The target was chitosanase from Actinomycetes, possibly a single domain of the enzyme.

Target sequence: MSQGKKDGVGALGQFIYFDALVMHGPGSDHASFGGIRATARKHASPPSEGGDETEWLNAVLDARVKVVREEAAHDDTSRVDTEQRTFLKARNLDLRTPLVWRTYGDRYEIS

Starting nanobody, numbered sequentially rather than by an antibody scheme: EVQLVESGGGVVQPGGSLRLSCVASRITVDDIWVAWYRQTPGNQRDWLATILFEDITIYADSVKGRFTVSRDNAKNTVYLQMNSLRPEDTALYYCRDLEDDYWGQGTLVTVSS

Co-folded model of the target and the binder:
Amino acid sequence: MSQGKKDGVGALGQFIYFDALVMHGPGSDHASFGGIRATARKHASPPSEGGDETEWLNAVLDARVKVVREEAAHDDTSRVDTEQRTFLKARNLDLRTPLVWRTYGDRYEIS
Amino acid sequence: EVQLVESGGGVVQPGGSLRLSCVASRITVDDIWVAWYRQTPGNQRDWLATILFEDITIYADSVKGRFTVSRDNAKNTVYLQMNSLRPEDTALYYCRDLEDDYWGQGTLVTVSS
């Protein structure tokens, strides 16, 4: 069972997990998705454990930004700070469509 | 162990259609995120599409509008429907659990007259 289903996240959460998996890879080391998730658990609980989904996903994004900044010469956090956090602030957890954004030159669209 | 096996590749003419299958064993396809990739010789594997839970789908720009991912839980299968095929779509096609490091043997698609 994927971690997204185990944690009980909705559509935005699924996308946040997907994006982190693609960028950082699977695994449990500090800079991987598993490490990012472990760091987030120090500050919030996933919805499956009774946590608030918005607080949980912000903790995941905080952990990811920390990893991105630790990787040398890589300081573009716009995918996290501009795009994904904007959807969380609007509480668009189910990703009302159409949604289109770009990061690292790639275009993403959820429909 | 989760295993995903690709099939349905073959030879098709430009403008044609083909449906690839990704059959899971030892897990239900509803419990994983399935991604499709393709590879040409000497190049990296290119991500094409991903299907998440509740049939949420994400596509690369290069295939959007031509390729569609779907899930059939009764057959424990994820499909890649490929329409309006072009010679540039000739490649070895893979499906995988997005959280897995394993790559299968793939299924070959050749678009040629």

No assay stands behind what follows: every structure was modelled, and every outcome is a computed prediction.

The first mutant carried methionine in place of Ile56, in the nanobody's CDR2, and was predicted to be neutral. Isoleucine had rested against the target's Ala11. The longer, more flexible methionine kept that contact and reached the target's Phe15 and Ile110 as well, while the binder's Trp33 picked up a contact with the target's Ser2. Either hydrophobic side chain appeared to suit this spot, and the extra reach brought no clear advantage. The starting sequence remained the working design.

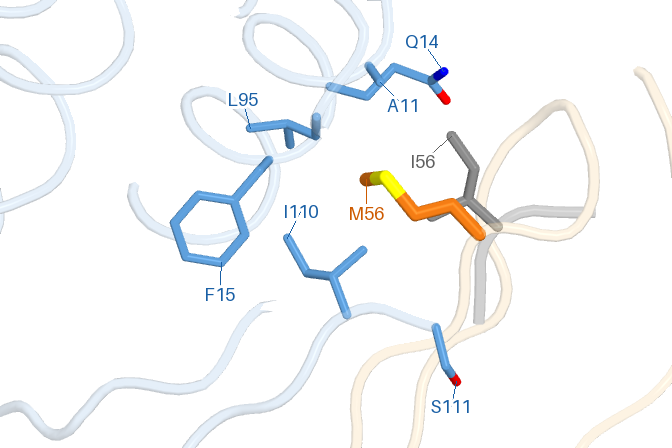
Methionine in place of Ile56 near the target's Ala11, Phe15 and Ile110, with the old side chain in gray, the new one in orange and target residues in blue. These views use one predicted model apiece and draw its polar contacts as dashes; the description keeps to bonds found in a majority of the models.

Phenylalanine in place of Leu52, also in CDR2, was predicted to weaken binding. Leucine had packed against Gln14, on a helical stretch of the target. The mutant could not be placed on the target with confidence, so its contacts could not be read. Both side chains are hydrophobic, which suggests that the difficulty was shape: a broad, rigid ring may not fit where a branched aliphatic group does. Leu52 stayed.

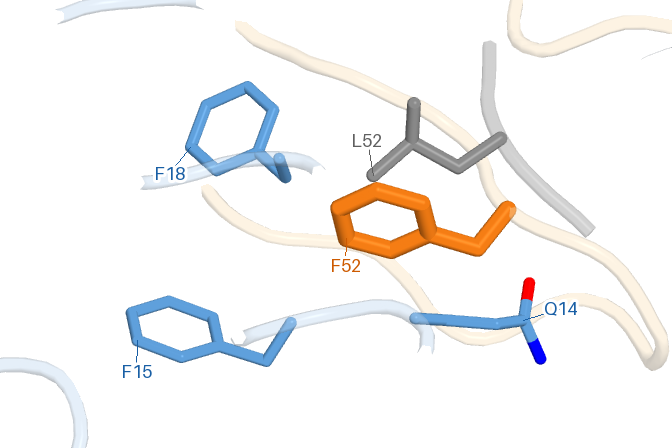
Phenylalanine in place of Leu52, shown with the target's Gln14, Phe15 and Phe18.

With phenylalanine in place of Trp33, in CDR1, the design ranked higher. Tryptophan had lain against the target's Gln14, Tyr17, Phe18 and Leu21, a largely hydrophobic helical face, and the smaller ring touched all the same residues. The gains came elsewhere: the binder's Leu52 now met the target's Phe18, its Leu98 met Val22, and its Asp101 met Pro26. Trimming the ring probably let the surrounding loops settle closer to the target without giving up aromatic packing. This mutant became the working design.

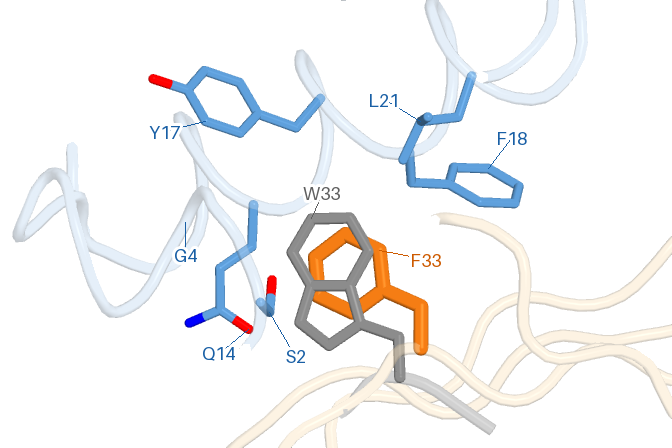
Phenylalanine in place of Trp33, among the target's Gln14, Tyr17, Phe18 and Leu21.

Isoleucine in place of Thr57, in CDR2, left the ranking about where it was. Threonine had only grazed the target's Glu109, Ile110 and Ser111, and isoleucine made no consistent contact at all. The binder's Lys64 no longer sat near the like charge of the target's Arg107, but this brought no evident benefit. A more hydrophobic side chain presumably has little to offer where it finds nothing to bury itself against. The edit was not kept.

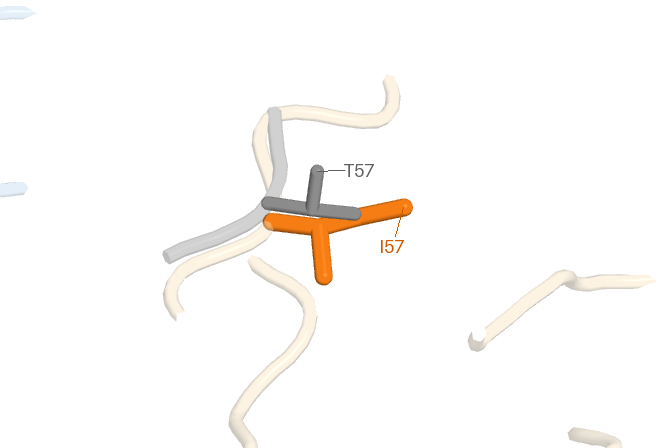
Isoleucine in place of Thr57, with no target residue near enough to be drawn.

Aspartate in place of Leu52 was predicted to be strongly deleterious. In the working design, leucine lay against both Gln14 and Phe18 of the target, whereas the mutant gave no dependable model of the complex. Aspartate is not far from leucine in outline, but its carboxylate is costly to remove from water, and an aromatic ring offers little in return. Together with the phenylalanine result, this suggested that the position needed both nonpolar character and a suitable shape. Leucine was retained.

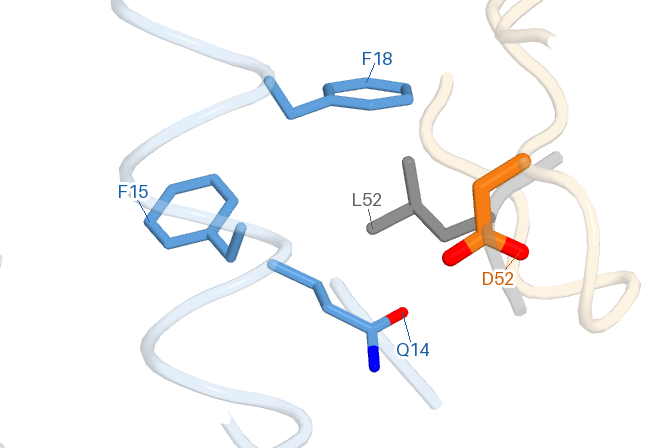
Aspartate in place of Leu52, beside the target's Gln14, Phe15 and Phe18.

A mutant combining tyrosine in place of Phe33 with asparagine in place of Thr57 ranked lower. Tyrosine kept the contacts with the target's Tyr17 and Leu21 but lost those with Gln14 and Phe18, instead touching Ser2 and forming a hydrogen bond to the backbone of Gly4. Asparagine merely brushed the target's Glu109, and the binder's Asp31 gained a contact with the target's Met1. The new hydroxyl may have drawn the ring away from the hydrophobic face, although the two edits were not tested separately and the loss cannot be assigned to either. Neither was carried forward.

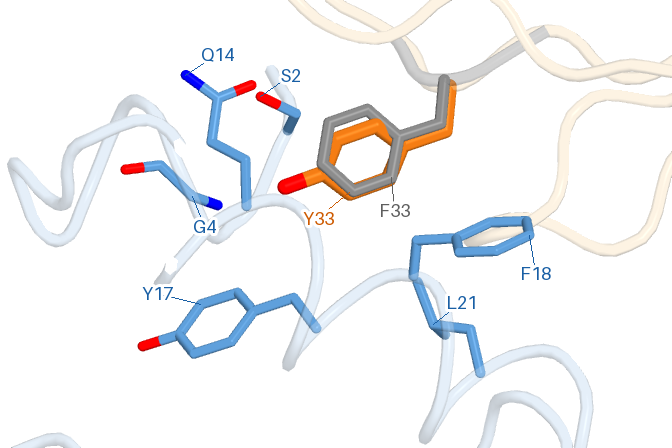
Tyrosine in place of Phe33, with the target's Ser2, Gly4, Gln14, Tyr17, Phe18 and Leu21.

Glutamate in place of Thr50, in CDR2, was predicted to weaken binding greatly. The small threonine had sat against the target's Phe18, a ring also contacted by the binder's Phe33, Trp47, Leu52, Ile58 and Leu98. No reliable arrangement emerged for the mutant. A longer, charged side chain would plausibly crowd this cluster and bury a charge within it. The working design kept its threonine.

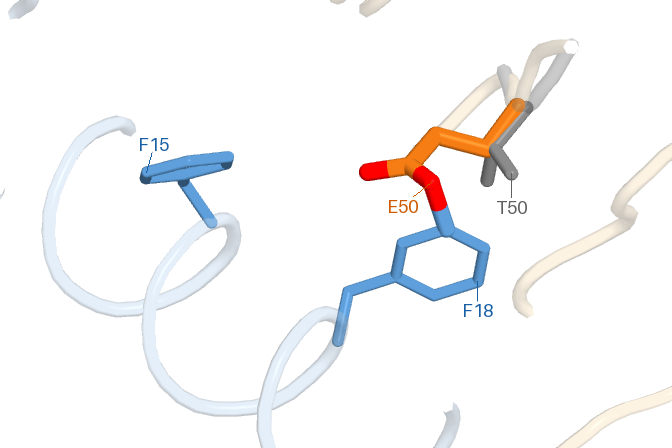
Glutamate in place of Thr50, next to the target's Phe15 and Phe18.

Two CDR3 edits made together, isoleucine in place of Leu98 and asparagine in place of Asp100, were predicted to be neutral overall. Leucine had touched the target's Phe18, Leu21 and Val22; isoleucine held on to Phe18 and Val22 but not Leu21. Position 100 had no lasting contact with the target as either residue. Elsewhere, the binder's Asp61 gained a salt bridge to the target's Arg107, and its Asp101 lost contact with Pro26. An aliphatic side chain of the same size seemed acceptable at position 98, though opposing effects of the two edits could not be excluded. The pair was set aside.

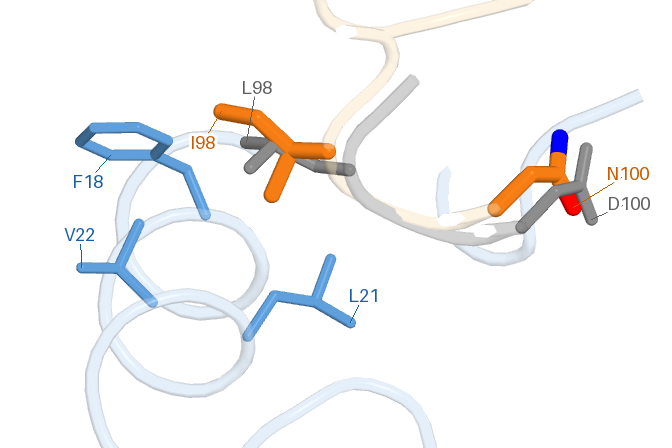
Isoleucine in place of Leu98 and asparagine in place of Asp100, with the target's Phe18, Leu21 and Val22.

The design ranked far lower with proline in place of Asp31, in CDR1. Aspartate had formed a salt bridge with the target's Lys5, and its backbone had been hydrogen bonded to the backbone of the target's Ser2. How the mutant would sit on the target was left uncertain. Proline has no charge, lacks the amide hydrogen that other residues can donate, and restricts the shape of a loop, so it may have disrupted the backbone pairing as well as removing the salt bridge. It was not adopted.

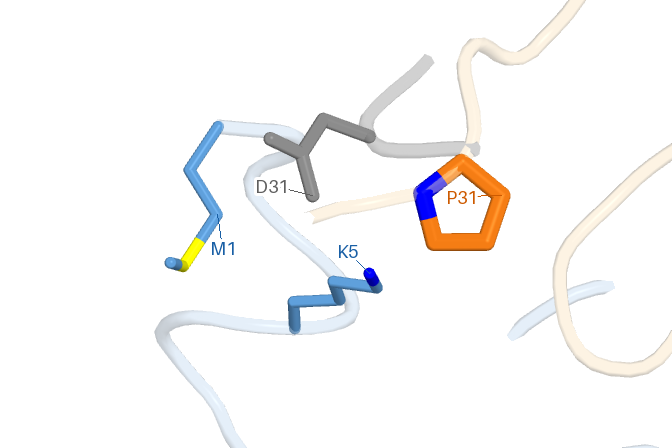
Proline in place of Asp31, with the mutant overlaid on the earlier design's pose near the target's Met1 and Lys5.

Tyrosine in place of Leu98 was predicted to be highly deleterious. It touched the same target residues as leucine had, Phe18, Leu21 and Val22, and the only contact lost was between the binder's Phe33 and the target's Tyr17. These contacts alone did not explain so large a drop. One possibility is that the bulkier ring disturbed the fit of neighboring side chains in a way that isoleucine had not. Leu98 remained.

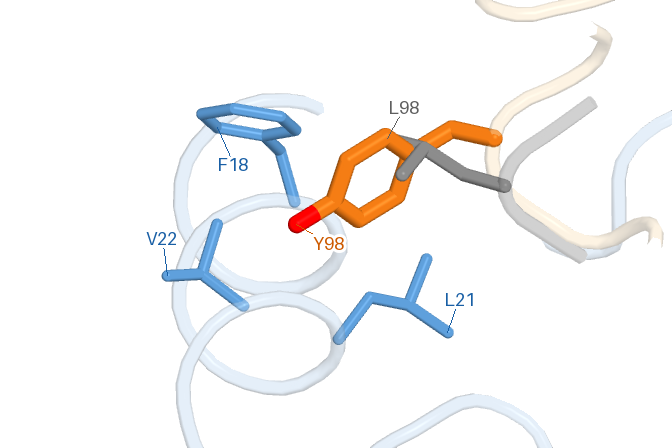
Tyrosine in place of Leu98, against the target's Phe18, Leu21 and Val22.

Histidine in place of Leu52 ranked much lower. Leucine's packing on the target's Gln14 and Phe18 gave way to a complex that could not be modelled with confidence. Histidine is both a rigid ring and polar, so it may have combined the drawbacks of phenylalanine and aspartate. All three results were consistent with a site that preferred a compact aliphatic group, and the working design was unchanged.

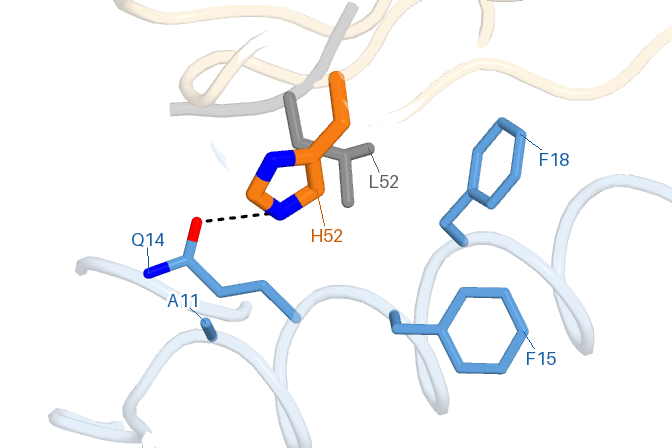
Histidine in place of Leu52, near the target's Ala11, Gln14, Phe15 and Phe18.

Proline in place of Tyr59, at the end of CDR2, had little effect on predicted binding. Tyrosine had made only glancing contact with the target's Tyr108, and proline made none that persisted. The binder's Asp61 stopped packing against the target's Arg107, while its Lys64 moved away from that same positive charge. The tolerance of so drastic an edit suggested that this edge of the interface contributed little, although it said nothing about the stability of the nanobody itself. Tyr59 was kept.

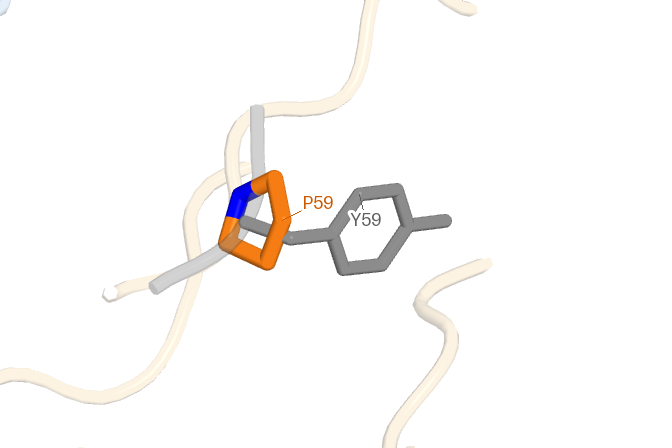
Proline in place of Tyr59, with no target residue within drawing range.

A large weakening of binding was predicted for histidine in place of Thr50. Threonine's contact with the target's Phe18 had no clear counterpart, because the mutant's position on the target was unresolved. Histidine and glutamate differ in charge and shape, but both are larger than threonine and both are polar. The simplest inference was that there was little room for such groups beside Phe18. Threonine again stayed.

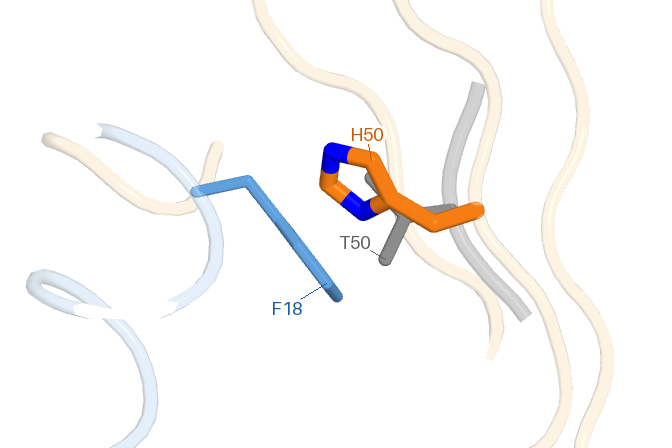
Histidine in place of Thr50, beside the target's Phe18.

Glutamate in place of Asp31, together with aspartate in place of Glu99 in CDR3, was predicted to be beneficial. Both edits kept a negative charge while changing its reach. Glu31 preserved the backbone hydrogen bond to the target's Ser2 and packed against Met1 and Lys5, but no longer made the salt bridge to Lys5. The shorter Asp99 gave up packing on the target's Gln3 and Leu21, yet still lay against Ser2 and formed hydrogen bonds to it and to the backbone of Gln3.

The pair may have fitted the target's N-terminal segment better, though neither edit could be credited alone. Since the salt bridge proved dispensable here, the earlier proline result more likely reflected damage to the backbone interaction or the loop's shape. Both edits entered the working design.

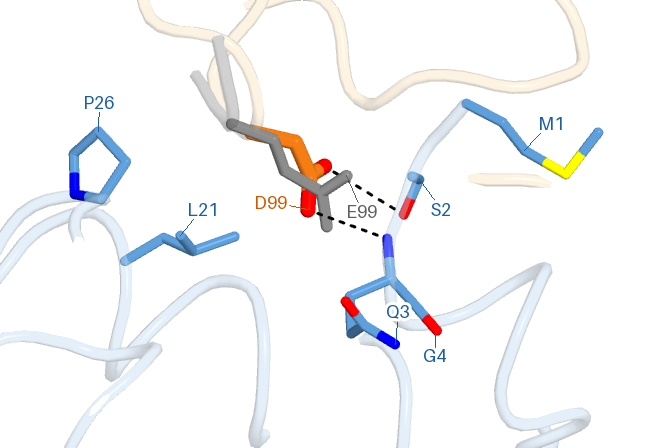
Aspartate in place of Glu99, with the target's Met1, Ser2, Gln3, Gly4 and Leu21.

Tyrosine in place of Phe53, in CDR2, was predicted to strengthen binding. Phenylalanine had packed against the target's Ser2, Lys5 and Gln14, with a backbone hydrogen bond to Gln14. Tyrosine kept the packing, extended it to Gly4, and formed hydrogen bonds to the backbone of the target's Gly4, Lys5 and Val9 instead. The neighboring Glu54 of the binder also came to rest against the target's Gln14.

A hydroxyl can both donate and accept hydrogen bonds, and here it apparently found backbone partners within reach of a ring that was already well placed. At position 33, by contrast, the same added group had been accompanied by lost packing. Tyr53 joined the working design.

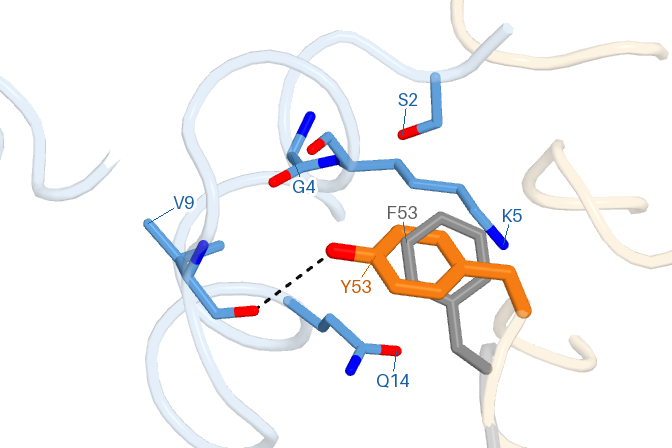
Tyrosine in place of Phe53, among the target's Ser2, Gly4, Lys5, Val9 and Gln14.

The mutant with glutamate in place of Asp30, in CDR1, ranked level with the working design. The backbone at this position had been hydrogen bonded to the target's Lys5 in the starting complex, but by now aspartate only skimmed that residue, and glutamate did the same. Lengthening the side chain evidently created no useful charge pair, so Asp30 was left in place.

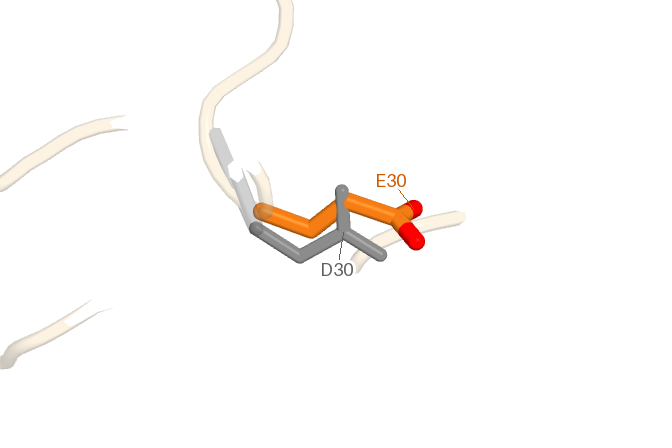
Glutamate in place of Asp30, with no target residue close enough to show.

Tryptophan in place of Leu98 was predicted to weaken binding severely. Leucine at this stage lay against the target's Phe18 and Val22, while the mutant yielded no trustworthy model of the complex. With isoleucine tolerated in a paired edit and both tyrosine and tryptophan ranking far lower, the likely constraint was size and shape. This hydrophobic patch appeared to have room for a branched chain but not a large ring, and leucine was retained.

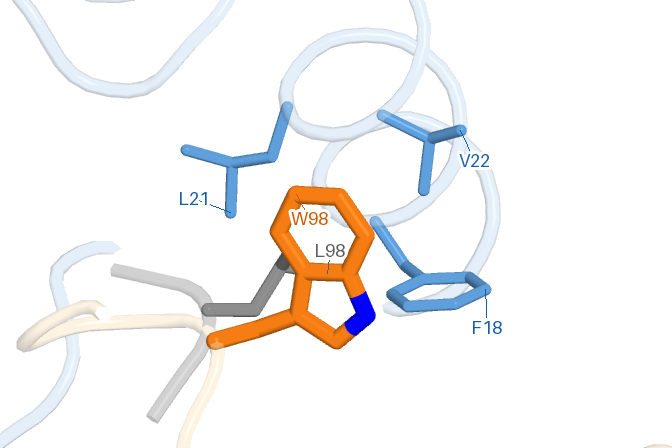
Tryptophan in place of Leu98, with the target's Phe18, Leu21 and Val22.

Tryptophan in place of Asp101, in CDR3, ranked far lower. Aspartate had touched Pro26 in a target loop; tryptophan packed on both Gly25 and Pro26 and added a hydrogen bond to the Pro26 backbone. Elsewhere, however, the binder's Glu54 lost its packing and hydrogen bond with the target's Gln14, and its Asp99 lost the hydrogen bond to Ser2. Accommodating the large ring at the periphery may have shifted the nanobody at the expense of more valuable contacts. The edit was discarded.

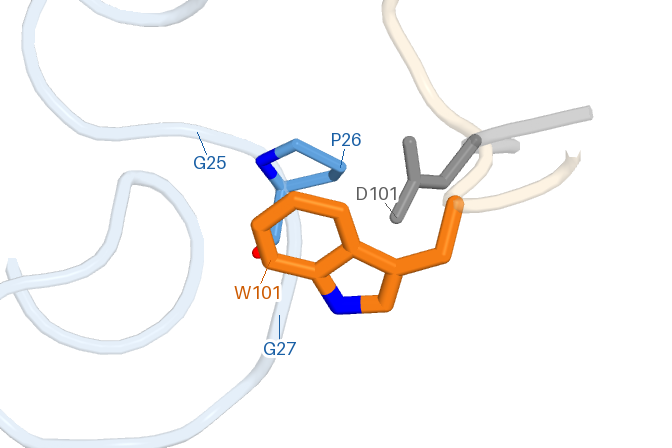
Tryptophan in place of Asp101 near the target's Gly25, Pro26 and Gly27, with the earlier binder overlaid on the new pose.

The best design overall therefore carried glutamate in place of Asp31, phenylalanine in place of Trp33, tyrosine in place of Phe53 and aspartate in place of Glu99. It ranked far higher than the starting nanobody, although its modelled interface was only moderately confident.

Final sequence: EVQLVESGGGVVQPGGSLRLSCVASRITVDEIFVAWYRQTPGNQRDWLATILYEDITIYADSVKGRFTVSRDNAKNTVYLQMNSLRPEDTALYYCRDLDDDYWGQGTLVTVSS

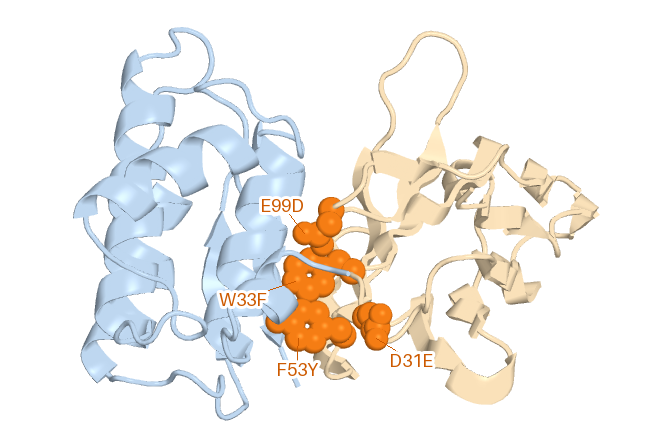
The whole final complex, with the target in pale blue, the binder in pale orange and the side chains that differ from the start as orange spheres.

The predictions favored a binder that fitted closely around the target's Phe18 and the helical face from Gln14 to Val22. That meant phenylalanine at binder position 33, a small residue such as threonine at 50, leucine at 52 and a leucine-sized aliphatic residue at 98, with the unedited Trp47 and Ile58 completing the cluster. Toward the target's N-terminus, they favored polar groups able to engage its backbone: tyrosine at 53, and the pairing of Glu31 with Asp99 around Ser2. Positions 30, 56, 57 and 59 were indifferent to the single edits tried.

The predictions argued against larger polar or charged residues at 50, rings or a negative charge at 52, large aromatics at 98, proline at 31 and tryptophan at 101. Extra bulk brought no predicted gain against this target, which instead rewarded modest adjustments of size and a well-placed hydroxyl.